How does a small helical protein grip a surface of strands and loops, where threonines mingle with oily side chains and charged groups? Each polar group it covers gives up water, and each side chain has to fit the space available. That is the problem posed by this site on the Syd protein from Streptomyces. Every structure and effect on binding described here comes from computation, not experiment.

The target sequence, possibly a single domain: MNARAGSVQALTLQPAGGAGQHAGRLEAFADPLKARLVDSNSLRPVPGAEVTFCWTSTSQQALFEGDEIAVTVRTDAGGYAETPPLVAGDAAGTALFTATAEGAAPEEFAVTVDP

The starting binder, 84 residues long: SLIEELADAAISIFERVVENGLEGFEEYVKEAADLFDNVSMEDVMQTLSDFFRIVMGSGKYDPKVITKFLNDLVKEVKRRKRQQ

Each variant is made from, and compared with, the best design so far, called the incumbent.

The binder's Asn71, on helix 4, lies against the target's Glu68 and hydrogen-bonds to the backbone of Ile69 and Ala70. Is asparagine 71 to glutamine bad news for predicted binding? Yes, very bad: no reliable complex emerges. The longer side chain probably carries the amide past its backbone partners.

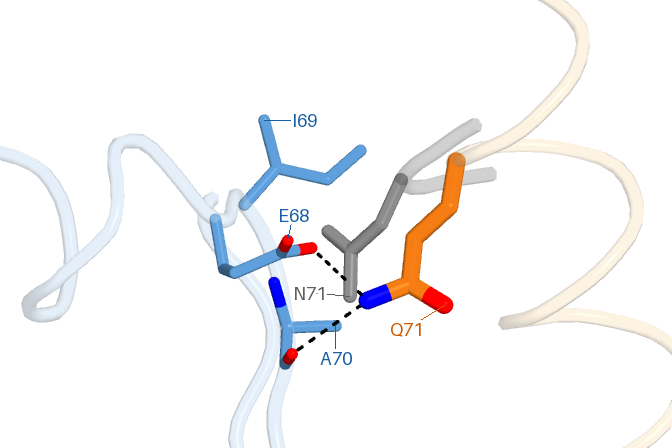
Asparagine 71 to glutamine near the target's Glu68, Ile69 and Ala70, with the old side chain gray, the new one orange and target residues blue. Each close-up shows one of several predicted models, with close polar atoms joined by dashes; a bond that most other predictions lack is treated as absent in the text.

The binder's loop residue Tyr61 has no lasting target contact, while Lys64 on helix 4 pairs with the target's Glu50, touches Thr72 and sits near the like-charged Arg74. Is tyrosine 61 to phenylalanine with lysine 64 to glutamate a predicted upgrade? Yes, and it becomes the incumbent. Phe61 also stays clear of the target, and Glu64 keeps the Thr72 contact but now faces a like charge in Glu50. Relief from Arg74 may help, though neither swap is tested alone.

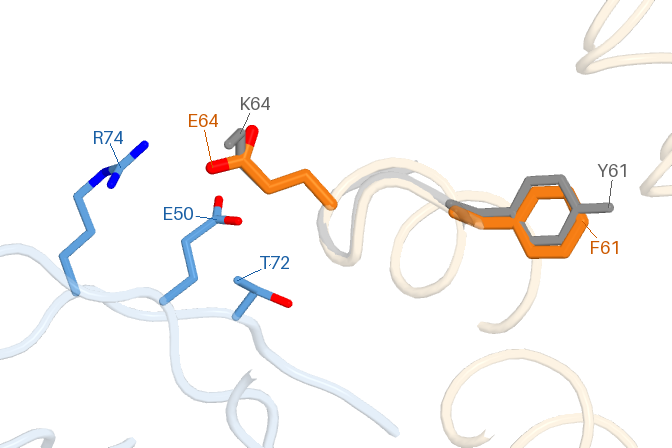
Tyrosine 61 to phenylalanine and lysine 64 to glutamate, with the target's Glu50, Thr72 and Arg74.

On binder helix 3, Ser49 rests on the target's Thr56 and hydrogen-bonds to its backbone. With serine 49 to alanine, is predicted binding stronger or weaker? Stronger, so the swap is kept. Ala49 still touches Thr56, and its greater liking for helices may outweigh the lost bond.

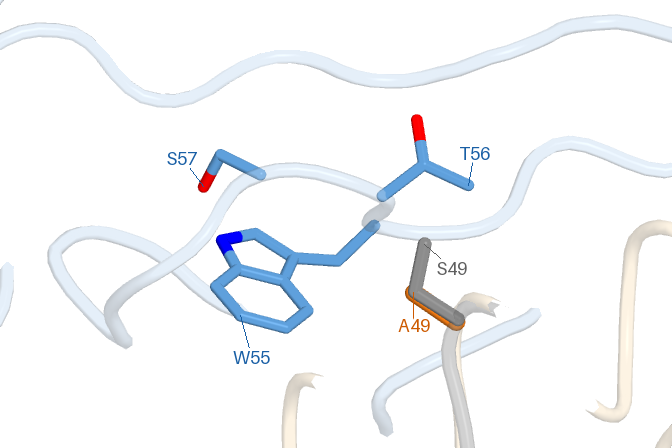
Serine 49 to alanine, with the target's Trp55, Thr56 and Ser57.

Met41 and Leu48, on the same helix, only graze the target's Gln60 and Ile69, respectively. Would methionine 41 to lysine with leucine 48 to glutamine be expected to bind less well? Yes, far less well. Neither new residue holds a contact, and the binder's Phe52 slips off the target's Thr56 and Thr100. The oily originals may help position the helix.

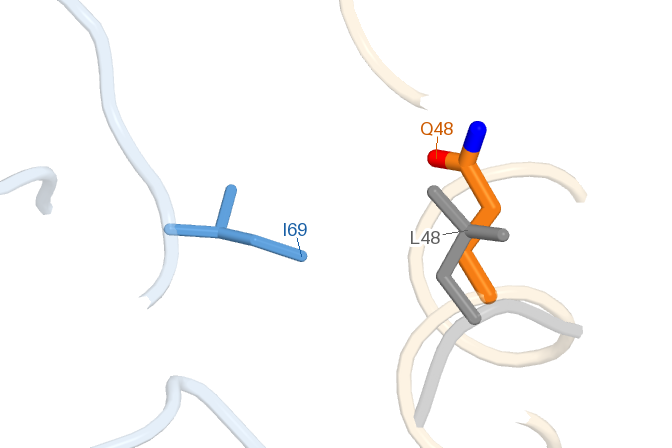
Leucine 48 to glutamine, with the target's Ile69.

The binder's Glu42, also on helix 3, brushes the target's Thr58. Is glutamate 42 to aspartate bad news for predicted binding? No, it is neutral, and the incumbent stays. Asp42 skims the target's Thr58 and Ser59, so little seems to depend on the length of this acid.

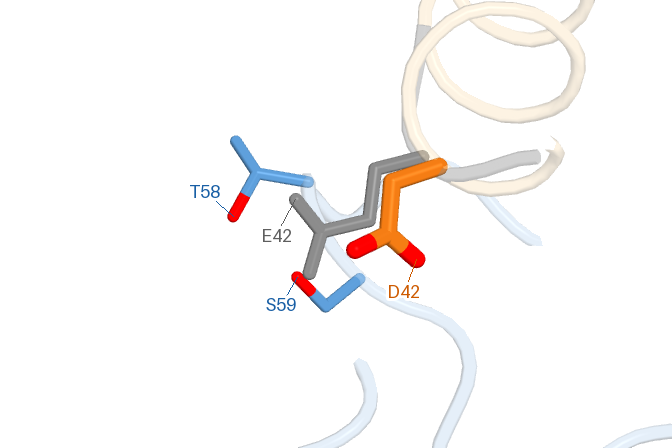
Glutamate 42 to aspartate, with the target's Thr58 and Ser59.

Lys75 on binder helix 4 forms a salt bridge with the target's Glu68. Is lysine 75 to serine a predicted upgrade? No, a downgrade. Ser75 finds no regular partner, presumably lacking the reach and charge to engage this acidic loop.

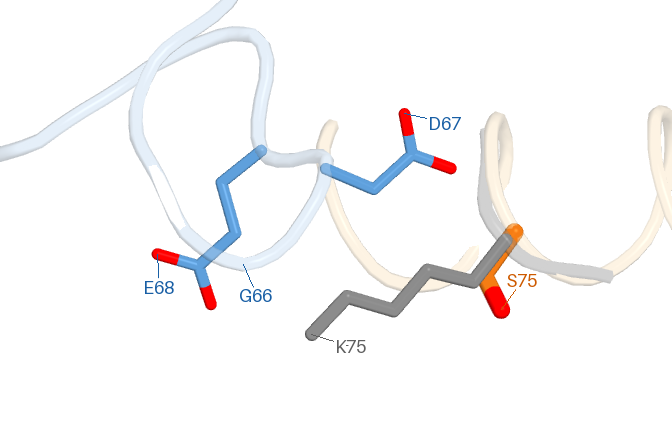
Lysine 75 to serine, with the target's Gly66, Asp67 and Glu68.

A turn along the helix, Lys78 pairs with the target's Asp67. Pick the word for predicted binding after lysine 78 to asparagine: stronger or weaker? Weaker. Asn78 merely grazes the target's Gln60, and the binder's Phe52 leaves Thr56. The lost charge pairing is the likely cost.

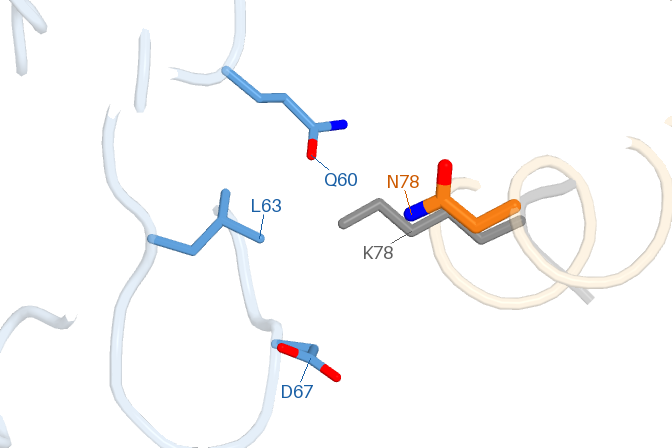
Lysine 78 to asparagine, with the target's Gln60, Leu63 and Asp67.

From helix 3, the binder's Phe52 spreads across the target's Thr52, Cys54, Thr56, Thr98 and Thr100. Would phenylalanine 52 to alanine be expected to bind less well? Yes, by a wide margin. Ala52 scarcely reaches Cys54. The binder's Met56 trades Thr100 for Cys54, and its Arg53 loses a hydrogen bond to the target's backbone. A methyl group apparently cannot replace a ring covering the nonpolar parts of these residues.

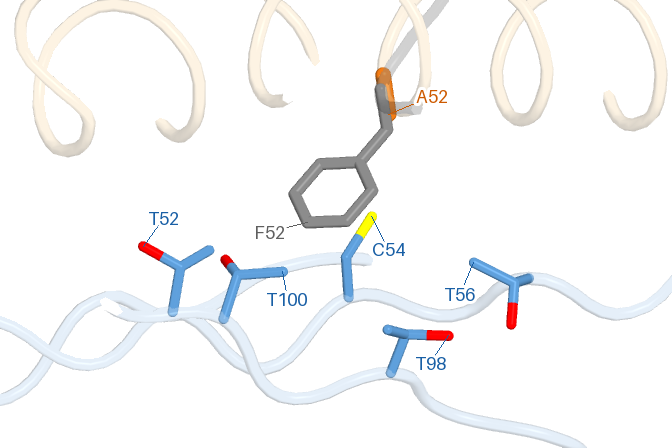
Phenylalanine 52 to alanine, with the target's Thr52, Cys54, Thr56, Thr98 and Thr100.

The binder's Ala49 sits against the target's Thr56, and Leu70 on helix 4 lightly touches Cys54 and Ile69. Is alanine 49 to threonine with leucine 70 to tyrosine bad news for predicted binding? Yes, it suffers badly, leaving no trustworthy bound arrangement. Both swaps add bulk, and either could crowd the interface.

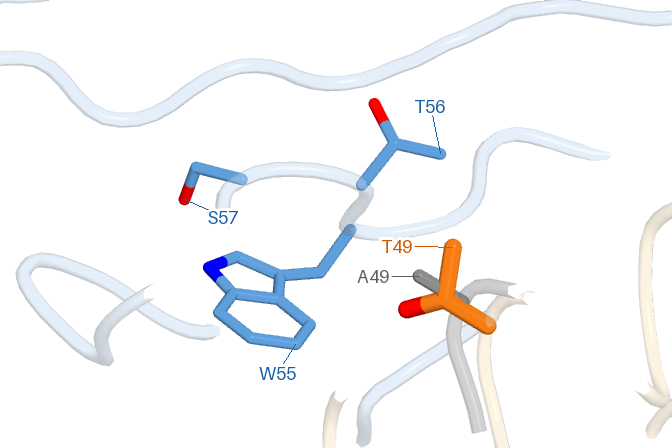
Alanine 49 to threonine, with the target's Trp55, Thr56 and Ser57.

On binder helix 3, Glu42 skims the target's Thr58, and Arg53 hydrogen-bonds to the backbone of Thr56. Is glutamate 42 to threonine with arginine 53 to alanine a predicted upgrade? No, a steep downgrade. Thr42 still skims Thr58, but Ala53 loses touch with the target, and the binder's Met56 leaves Thr100. Position 53 may need a side chain long enough to reach across, though the pairing leaves the cause uncertain.

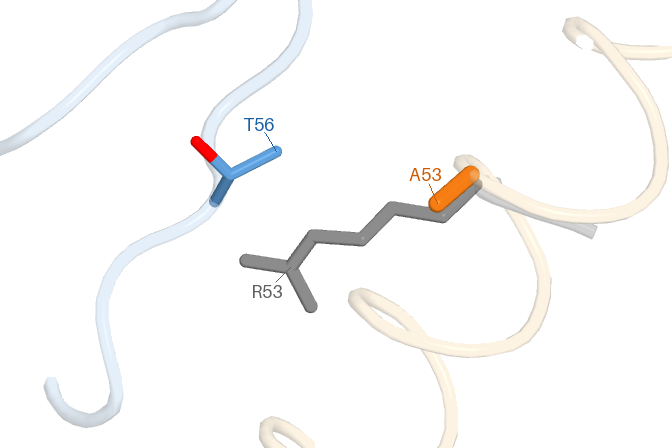
Arginine 53 to alanine, with the target's Thr56.

The binder's Gln46 grazes the target's Trp55, Ser57 and Thr58, while Met56, further along helix 3, lies on Thr52 and Thr100. With glutamine 46 to leucine and methionine 56 to phenylalanine, is predicted binding stronger or weaker? Much weaker. Leu46 settles on the target's Thr58 and Phe56 on Thr100 and Ala101, but the binder's Ala49, Phe52 and Arg53 all lose their hold on Thr56. The new contacts seem to come at the price of a shifted helix.

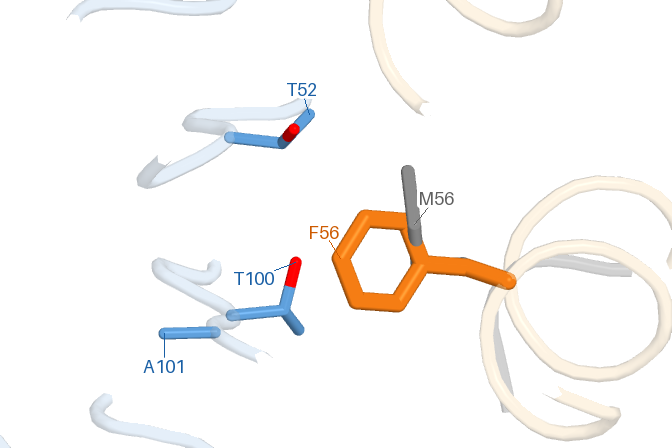
Methionine 56 to phenylalanine, with the target's Thr52, Thr100 and Ala101.

Met45 on binder helix 3 nestles against the target's Trp55, Gln60 and Ile69. Would methionine 45 to isoleucine be expected to bind less well? Yes, far less well. Ile45 retains only Trp55. It is just as oily, so its shorter, branched shape is probably at fault.

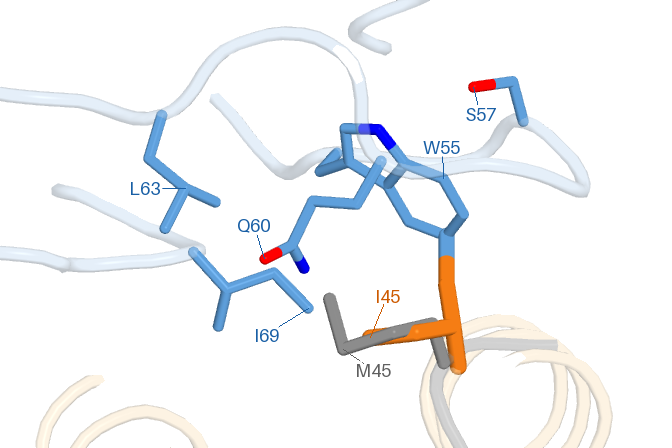
Methionine 45 to isoleucine, with the target's Trp55, Ser57, Gln60, Leu63 and Ile69.

The binder's Leu48 and Leu70 both brush the target's Ile69, and Leu70 also brushes Cys54. Is leucine 48 to glutamine with leucine 70 to arginine bad news for predicted binding? Yes, severely so, with no dependable docking found. Polar groups may disrupt this oily patch or the binder's own core, but the blame cannot be divided.

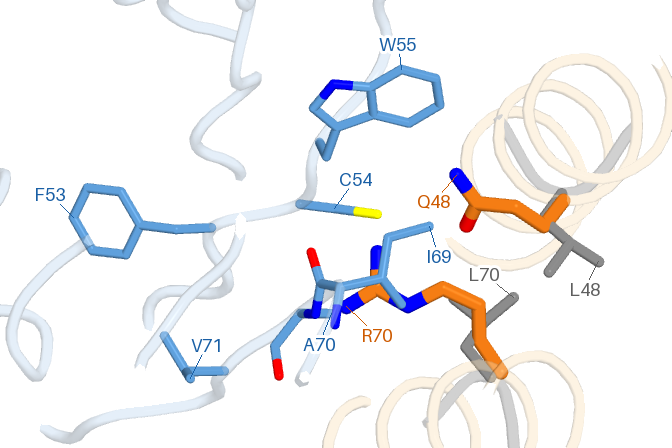
Leucine 48 to glutamine and leucine 70 to arginine, overlaid on the incumbent's pose, with the target's Phe53, Cys54, Trp55, Ile69, Ala70 and Val71.

The binder's Asn71 still bonds to the target's backbone at Ile69 and Ala70. Is asparagine 71 to leucine a predicted upgrade? No, a major downgrade, and the model cannot place the binder with confidence. Leucine has similar size but no amide, while glutamine has the amide but extra length, suggesting that both chemistry and reach matter here.

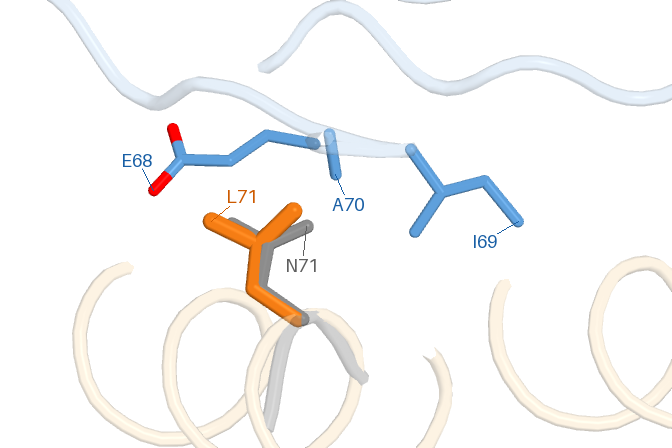
Asparagine 71 to leucine, overlaid on the incumbent's pose, with the target's Glu68, Ile69 and Ala70.

The binder's Met56 covers the target's Thr52 and Thr100, and its Glu64 touches Thr72 near Glu50. Is predicted binding stronger or weaker after methionine 56 to lysine with glutamate 64 to histidine? Weaker. Lys56 hydrogen-bonds to Thr100, His64 does so to Glu50, and the binder's Pro63 meets Thr72. Yet its Phe52 and Arg53 let go of the target's Thr56, so the new bonds may not repay the disturbed packing.

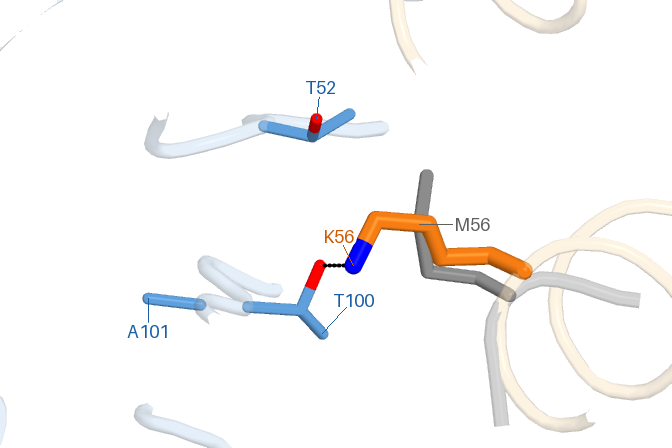
Methionine 56 to lysine, with the target's Thr52, Thr100 and Ala101.

Val74 on binder helix 4 leans on the target's Ile69. Would valine 74 to leucine be expected to bind less well? No, it is predicted to bind better and becomes the incumbent. Leu74 keeps that contact, while the binder's Glu64 and Lys78 now press against Glu50 and Asp67, respectively. Leucine's longer reach and preference for helices may seat helix 4 more snugly.

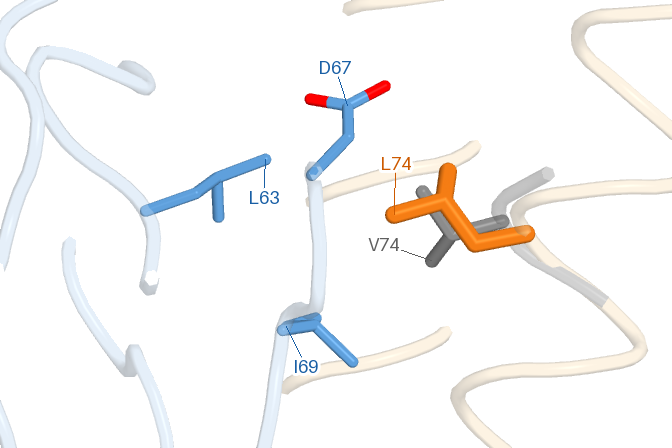
Valine 74 to leucine, with the target's Leu63, Asp67 and Ile69.

On binder helix 3, Asp50 has no persistent target contact, while Arg53 lies on the target's Thr56 and bonds to its backbone. Is aspartate 50 to leucine with arginine 53 to leucine bad news for predicted binding? No, good news: it rises, and both swaps are kept. Leu50 stays off the target, Leu53 rests on Thr56 without the bond, and the binder's Gln46 gains a hydrogen bond to the backbone of Thr58. Unlike alanine, leucine still reaches Thr56, which may suffice, although neither swap can claim the gain alone.

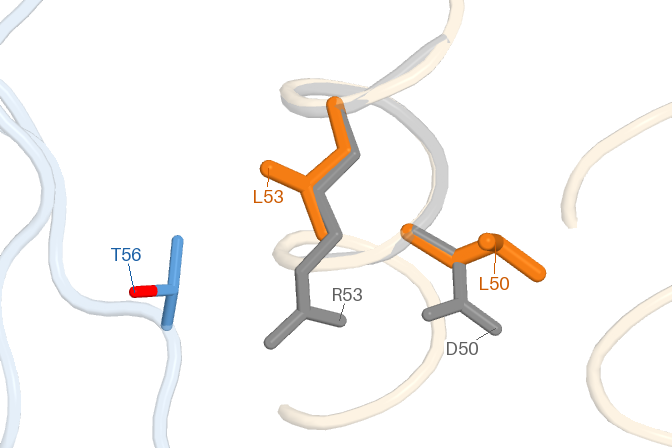
Aspartate 50 to leucine and arginine 53 to leucine, with the target's Thr56.

This variant is the best overall, with a confidently modelled interface and far better predicted binding than the start. It carries Ala49, Leu50, Leu53, Phe61, Glu64 and Leu74.

Its sequence: SLIEELADAAISIFERVVENGLEGFEEYVKEAADLFDNVSMEDVMQTLALFFLIVMGSGKFDPEVITKFLNDLLKEVKRRKRQQ

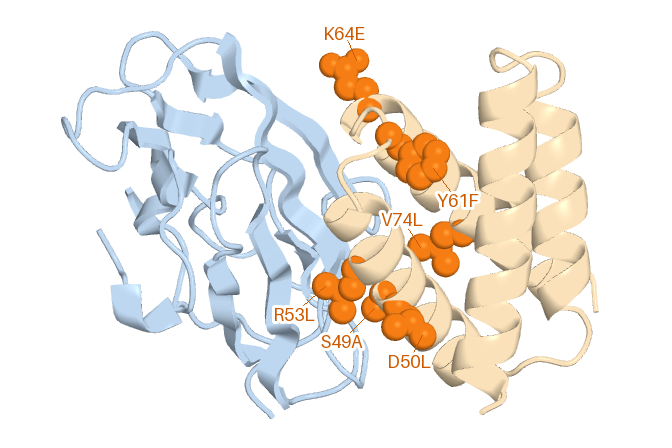
The final complex, with the target pale blue, the binder pale orange and side chains that differ from the start as orange spheres.

On binder helix 3, the predictions favor well-fitted nonpolar side chains: a broad ring at 52 over the target's Cys54 and surrounding threonines, a flexible methionine at 45 against Trp55 and Ile69, and a small alanine at 49. Less certainly, since the evidence comes from paired swaps, they favor methionine at 56, a side chain at 53 that reaches the target's Thr56, and leucines at 48 and 70.

On binder helix 4, they favor asparagine at 71 for the target's backbone at Ile69 and Ala70, and leucine over valine at 74. They also favor lysines at 75 and 78 by the acidic loop, although the final model shows only the Lys78 salt bridge, to the target's Asp67. The changes they warn against are shrinking the ring, branching position 45, altering that asparagine, removing those lysines, and buying new contacts at the expense of helix 3's fit against the target's Thr56.